# Side-chain requirements for a minibinder against an archaeal core-binding domain

A surface that mixes charged and nonpolar groups poses a double problem: a binder must cover the nonpolar side chains while giving their polar neighbours partners to replace the water they lose. The site studied here, on a core-binding (CB) domain-containing protein from a Candidatus Bathyarchaeota archaeon, was of this kind. All structures and binding effects described below were computed, and none was measured.

Target sequence: MGRAKYGYLLQDIDIKRWYENVARGSEVTADVYLRRLGAFCKHFKLKPKRLVALGEDELYNLLLDYVSALERAGRAGSYIESALKAVKSWLAHNGIEIRRRIKIRGARDTPSLTVDQNFRGMIP

Starting binder, 67 residues: SESEVQARIEKYADEFLEMYLKTGNLEEIVELFFELMESEEAAEFQAKVFRRRMRERGLSGASSSSQ

Here is the predicted structure of the unmutated complex.
Amino acid sequence: MGRAKYGYLLQDIDIKRWYENVARGSEVTADVYLRRLGAFCKHFKLKPKRLVALGEDELYNLLLDYVSALERAGRAGSYIESALKAVKSWLAHNGIEIRRRIKIRGARDTPSLTVDQNFRGMIP
Amino acid sequence: SESEVQARIEKYADEFLEMYLKTGNLEEIVELFFELMESEEAAEFQAKVFRRRMRERGLSGASSSSQ
């Protein structure tokens, strides 16, 4: 574990177990999820383990509030979507499922791949 | 070790490519290079490896867009 912004979270065995399990599917996804969960918890000044003690209604409201905050901050819909997926992944690891829908302004279904349009301007 | 860092960069490039194939969102992928890598230099190197992977898969045709 190099110096990662939220690497300190891995000192908790439950967080480490979650992270390693996600990483079995994709190490990039695990890294993204750790950063997204860390940012969410920092925003609300809560520890990840504290989240799993909250009721479903409160968790749903926090997720809605976070979406609103990120939208006001101008974050892209894809960033916000990954943040929700990360927090839901951590909650699901702890047996908690948020079934109520959360909509994100500007989020879309995954588009058909359009290589020519999407590659332009990527590499300086 | 340097060989371990290089191997991790190559593996990440493959994972980023899979993400690109699923989403078509190149800007998101580029943002992740700079967010996840430990330095700007590492992010730029990751981007170079990613671009090479794109060319190897026949995706470099994006640079020849007719728009």

In the starting model, binder helix 1 surrounded target V28 with Y12, E15, F16 and M19, while its K11 formed a salt bridge with target E27. From helix 2, L32 and L36 rested against target V32, and E35 paired with target R35 and R36. Binder L26 and M54 met target F119, with L26 also reaching M122. Each variant was built on and compared with the best design so far, termed the template.

## 1. V30L

In the V30L variant, the binder's predicted hold on the target was weaker. Binder V30, in helix 2, had made no stable target contact, yet with leucine the complex could not be modelled reliably. The larger side chain may have disturbed the binder's own packing, but the contacts offered no explanation.

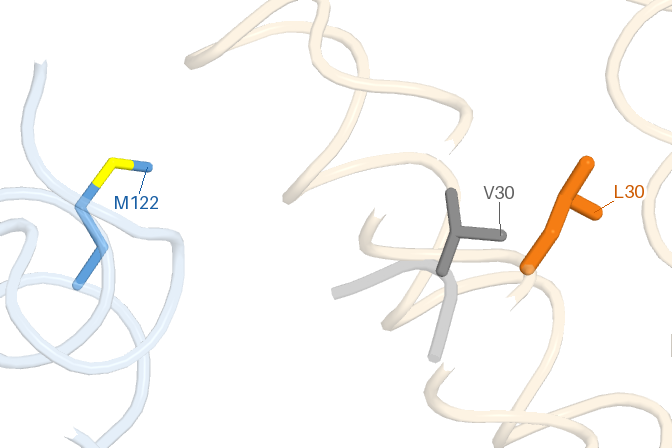
V30L is shown near target M122, with the old side chain gray, the new one orange and the target blue. Each close-up shows one of several predicted models, with close polar atoms joined by dashes; the discussion ignores those that don't recur across predictions.

## 2. K22I

K22I was predicted to come out behind the template. It exchanged a charged helix 1 residue, which had no persistent target partner, for a nonpolar, β-branched one less suited to helices. The binder's placement became uncertain, for reasons the contacts did not reveal.

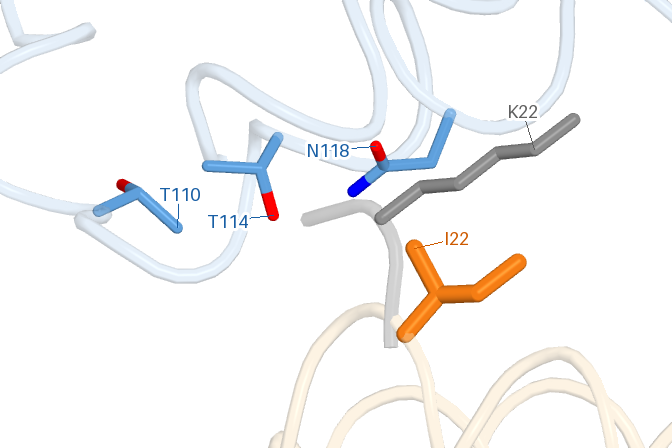
K22I is shown with target T110, T114 and N118.

## 3. E15R, E35A and L36I

Given E15R, E35A and L36I, the binder was expected to bind worse. Binder E15 had hydrogen-bonded to target S26 and the backbone of E27 and V28, an acceptor role that arginine cannot fill. Alanine removed the charge facing target R35 and R36, and isoleucine reshaped the side chain against target D31 and V32. No dependable binding arrangement emerged, and any of the three could have been responsible.

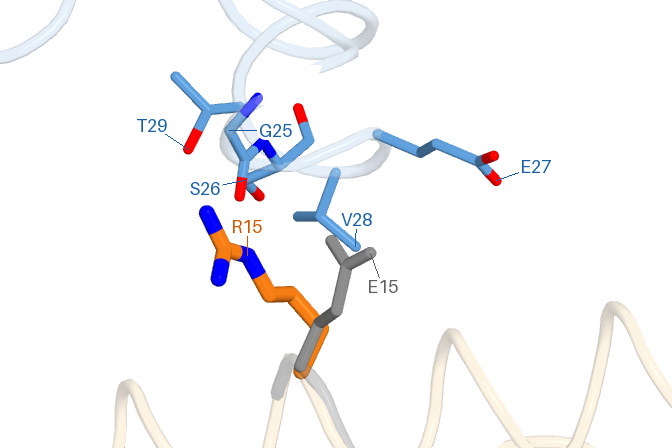
E15R is overlaid on the earlier pose, beside target G25 through T29.

## 4. T23D, L26N and L36P

The computed effect of T23D, L26N and L36P on binding was unfavorable. Binder T23 had lacked a regular partner, but L26 had covered target F119 and M122, and L36 had met target D31 and V32. Losing both leucines, with a proline that could distort helix 2, plausibly explained why the modelled complex was poorly defined.

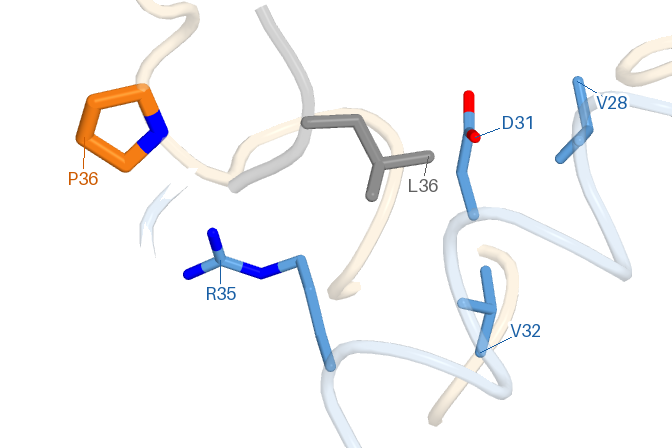
L36P is overlaid on the earlier pose, with target V28, D31, V32 and R35.

## 5. S65L

The S65L substitution was neutral for predicted binding. Neither serine nor leucine engaged the target consistently from the binder's C-terminal tail. The binder shifted and its L26 lost contact with target M122, without evident cost. The template was kept.

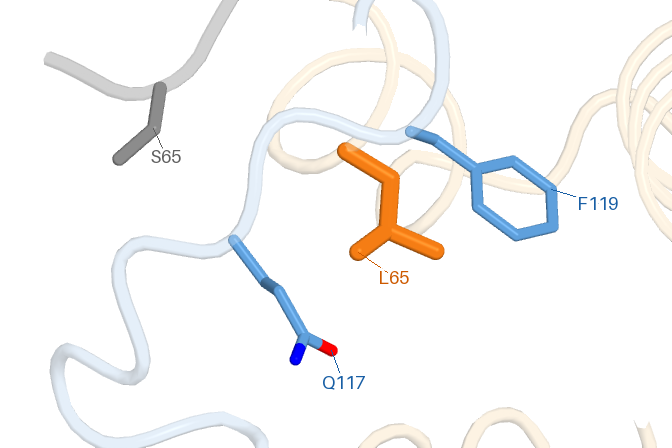
S65L is shown near target Q117 and F119, with the old binder overlaid on the new pose.

## 6. Q67W

In the Q67W variant, the modelled hold on the target was essentially unchanged. The terminal tryptophan, like the glutamine, found no lasting partner. As the binder moved, its E35 gained backbone hydrogen bonds with target G2 and R35, but its R8 approached the like-charged target R3 and its L26 left target M122. These changes may have offset one another, and the starting design remained the template.

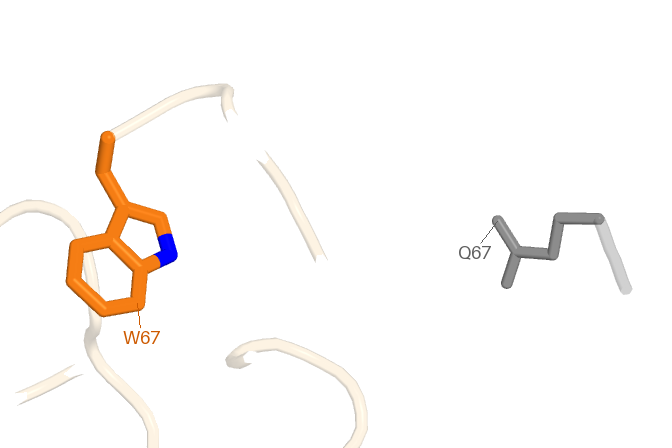
Q67W is shown with the old binder overlaid on the new pose and no target residue close enough to draw.

## 7. K11L, M19V and V30I

The combination of K11L, M19V and V30I was expected to fall behind the template. Leucine could not maintain the salt bridge to target E27, and valine lacked the reach of the methionine that had touched target V28. These helix 1 losses may have accounted for the unresolved binding mode, although an indirect effect from binder position 30 was also possible.

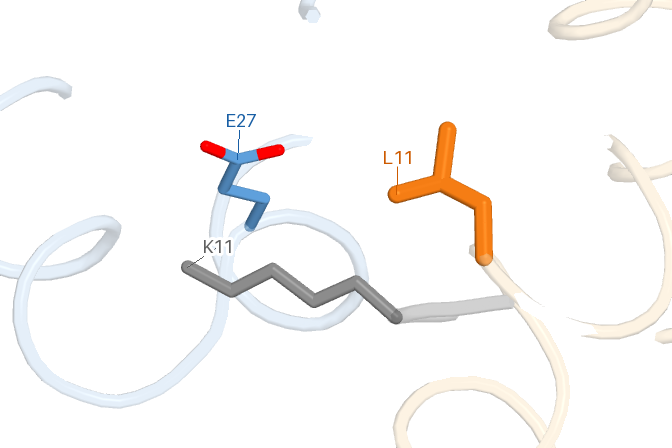
K11L is shown beside target E27.

## 8. R8K, K11R and E38P

With R8K, K11R and E38P, the binder was predicted to bind better. Binder R11 preserved the salt bridge to target E27, while position 8 still had no steady partner. Loop residue P38 grazed target M1 and G2, where glutamate had made no lasting contact. In the adjusted pose, binder Y12 settled against target D31 and binder L26 lost target M122.

Arginine's broader charged group or proline's stiffening of the loop may have helped, but neither was isolated. All three substitutions entered the template.

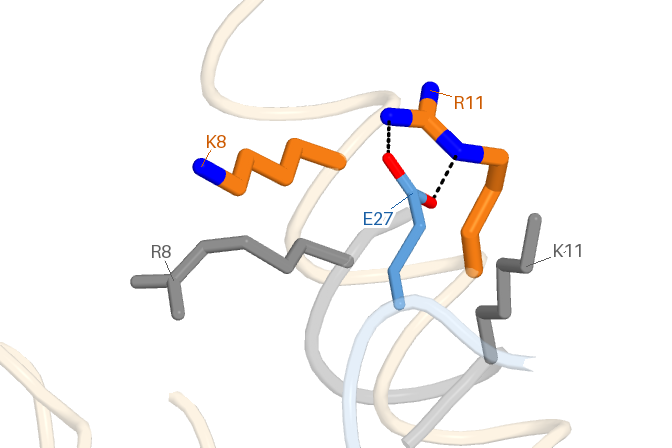
K11R and R8K are shown with target E27.

## 9. E28Y

The predicted effect of E28Y on binding was strongly favorable. Binder E28, in helix 2, had lain against target F119, whose ring offers a carboxylate little compensation for lost water. Tyrosine instead hydrogen-bonded to target R36 and S82 and rested against S78. The binder shifted, and its N25 gained a hydrogen bond to target S78.

As the only substitution, E28Y could be credited with the gain, probably because it combined a buriable ring with a hydroxyl able to donate and accept hydrogen bonds. This variant became the template.

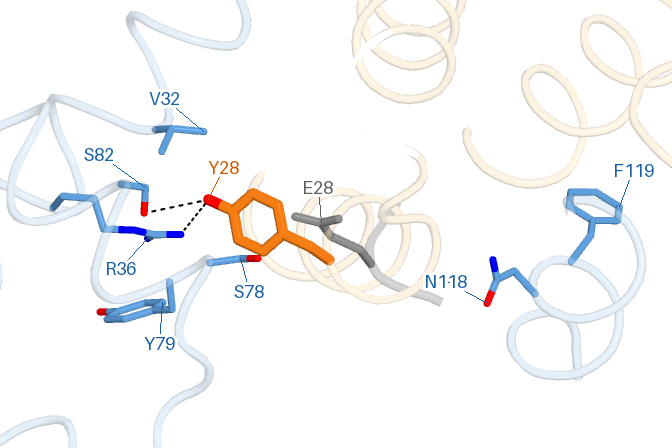
E28Y is shown among target residues including R36, S78, Y79, S82 and F119.

## 10. V5L, E15Q and N25D

Together, V5L, E15Q and N25D helped predicted binding. Binder Q15 gave up the hydrogen bond to target S26 but kept those to the backbone of target E27 and V28, and it replaced a like-charge approach to E27 with a hydrogen bond. Binder D25 retained the bond to target S78 and lay against S78 and the positively charged R108. Binder L5, like valine, stayed unengaged.

Elsewhere, binder M19 and A47 gained contacts with target V28 and I123, respectively, while binder L36 lost target V32. Better charge matching was a plausible explanation, though the credit could not be divided. All three substitutions were carried forward.

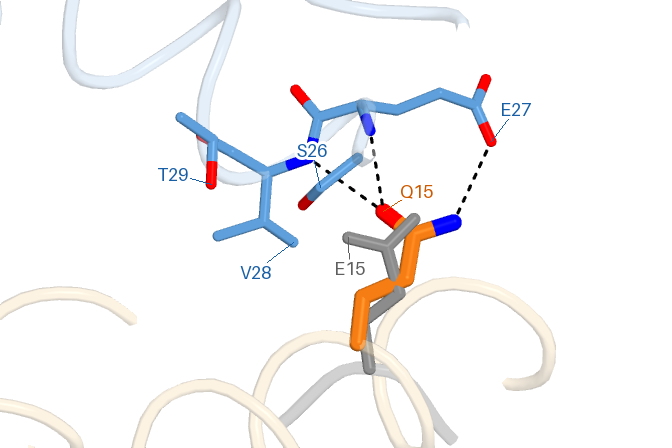
E15Q is shown with target S26, E27, V28 and T29.

## 11. R11L, L26N and V30L

In the variant carrying R11L, L26N and V30L, the predicted hold was far weaker. Binder L11 only brushed target E27, with no salt bridge. Polar N26 lost the contacts that leucine had made with target N118, F119 and M122, and L30 lost valine's marginal touch on M122. The displaced binder also forfeited its Q15 hydrogen bond to the target E27 side chain and its R51 contact with target F119. Damage to two regions at once probably explained the size of the decline.

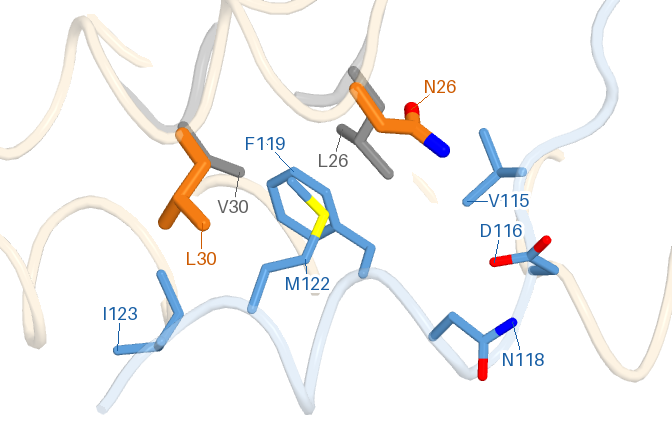
L26N and V30L are shown with target residues including N118, F119 and M122.

## 12. E27D, Y28R and F50S

The E27D, Y28R and F50S variant was predicted to trail the template by a wide margin. Binder E27 had contacted target M122, binder Y28 had engaged target R36, S78, Y79 and S82, and binder F50 had covered target F119. No trustworthy complex was obtained. Possible causes included a positive charge introduced near target R36 and the loss of two aromatic rings.

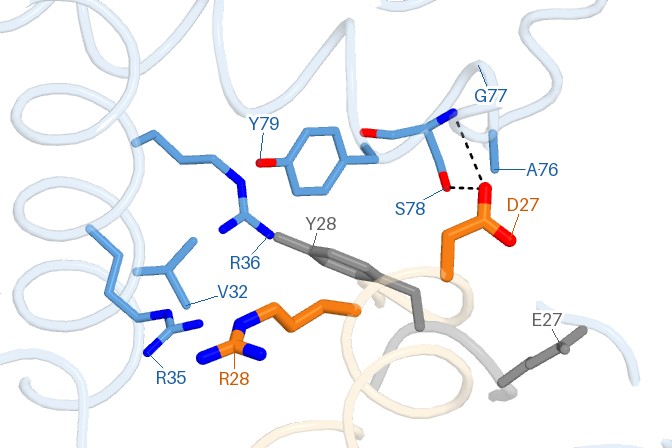
Y28R and E27D are shown with target residues including R35, R36, S78 and Y79.

## 13. L36Y

Given L36Y, the binder was expected to bind much worse. Binder L36 had sat against target D31, and with tyrosine the model no longer positioned the binder reliably. The longer, rigid side chain may not have fitted between helix 2 and the opposing target helix.

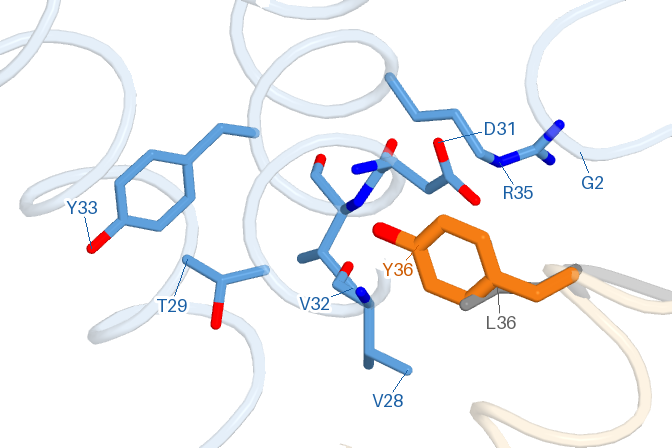
L36Y is overlaid on the earlier pose, among target residues including V28, D31, V32 and R35.

## 14. M19S, D25E and A47V

The computed effect of M19S, D25E and A47V was strongly unfavorable. Serine removed the long side chain beside target V28, glutamate extended the acidic group that had fitted against target S78 and R108, and valine added bulk beside target I123. Each could have spoiled a close fit, but the resulting complex was too uncertain to distinguish among them.

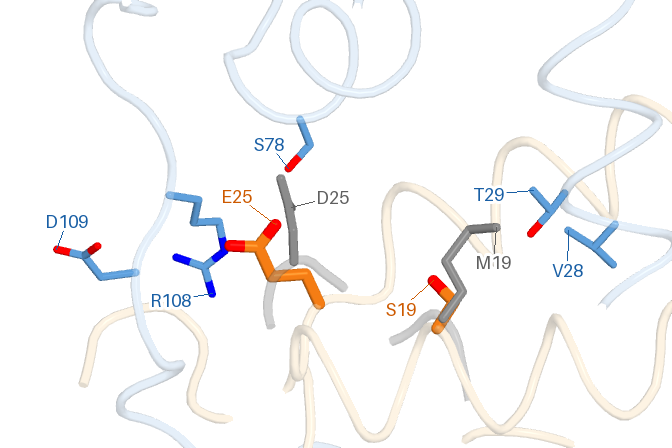
D25E and M19S are overlaid on the earlier pose, with target V28, T29, S78, R108 and D109.

## 15. Q15E, Y20F and E27P

Collectively, Q15E, Y20F and E27P were neutral for predicted binding. Binder E15 kept the backbone hydrogen bonds and recovered both the bond to target S26 and the like-charge approach to target E27. Binder positions 20 and 27 lost their respective contacts with target V115 and M122.

The binder moved, separating its M19, A47 and M54 from target V28, I123 and V115, respectively. In possible compensation, binder E31 formed a salt bridge with target R75 and binder L36 regained target V32. Proline was perhaps tolerated because it fell in the first turn of helix 2. The template was retained.

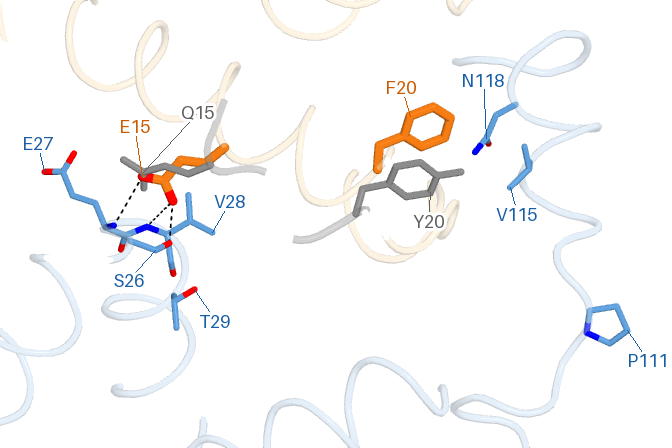
Q15E and Y20F are shown with target residues including S26, E27, V28 and V115.

## 16. Q15E, P38L and A47P

With Q15E, P38L and A47P, the modelled hold on the target was much weaker. The binder had no well-defined placement. Because Q15E had just been tolerated in another combination, the other substitutions seemed likelier causes. Proline could have broken helix 3 where A47 met target I123, while P38L could have loosened the loop near target M1.

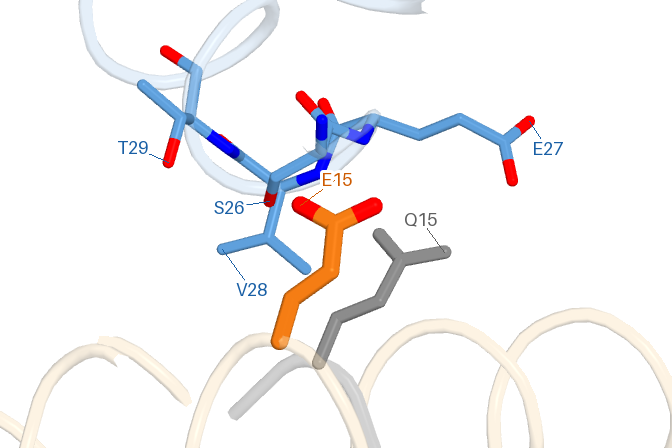
Q15E is overlaid on the earlier pose, beside target S26 through T29.

## 17. Q15Y, L26I and R51D

The Q15Y, L26I and R51D variant was expected to come out far behind the template. Tyrosine replaced the compact amide bonded to target E27 and V28, isoleucine altered the shape presented to target N118, F119 and M122, and aspartate shortened and reversed the charge of a side chain lying against F119. The binding geometry was unresolved, and no single cause could be assigned.

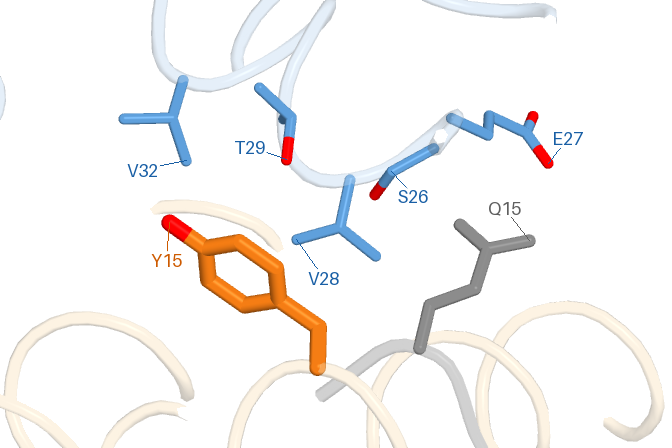
Q15Y is shown with target S26, E27, V28, T29 and V32.

## 18. S39G

Given S39G, the binder was predicted to bind far worse. Binder S39, a loop residue, had held no sustained target contact, so the contacts did not explain why a credible complex was lost. Glycine may have made the connection between helices 2 and 3 too flexible.

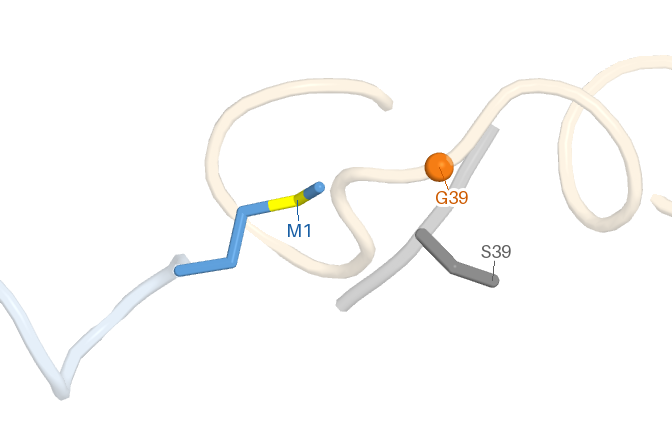
S39G is overlaid on the earlier pose, near target M1.

## The resulting design and the preferences of the site

The best design was variant 10, which carried V5L, R8K, K11R, E15Q, N25D, E28Y and E38P. Its interface was modelled with confidence, and its predicted binding was far better than that of the starting design.

Final sequence: SESELQAKIERYADQFLEMYLKTGDLEYIVELFFELMPSEEAAEFQAKVFRRRMRERGLSGASSSSQ

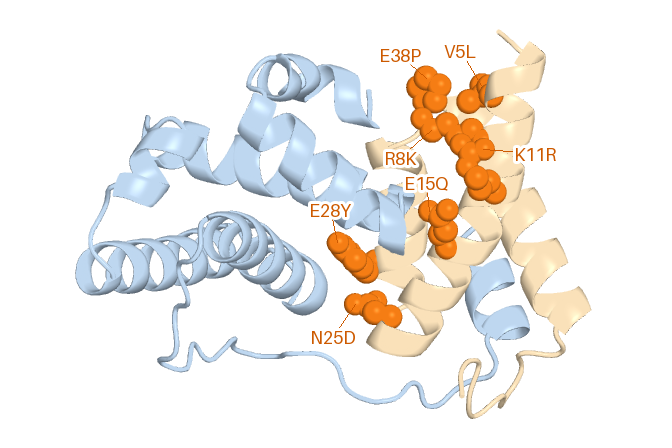
The final complex is shown with the target pale blue, the binder pale orange and the side chains that differ from the start as orange spheres.

The predictions most clearly favored tyrosine at binder position 28, hydrogen-bonded to target R36 and S82. Evidence from combined substitutions supported a positive residue at binder position 11 for target E27, glutamine or glutamate at 15 for the adjacent target backbone, a short hydrogen-bond acceptor at 25 for target S78, and an acidic residue at 35 for target R35 and R36.

The favored design also covered the nonpolar patches. Binder Y12, F16 and M19 enclosed target V28, binder L32 met target V32, and binder L26, F50 and M54, together with R51, surrounded target F119. Small binder A47 lay against target I123, and leucine was strongly preferred to tyrosine at binder position 36.

The predictions argued against binder V30L, K22I and S39G, although none removed a steady contact, and gave no reward for nonpolar additions to the tail. Less certainly, since these changes came in groups, they disfavored removing the salt bridges, making binder position 26 polar, and placing proline beyond the first turn of a binder helix.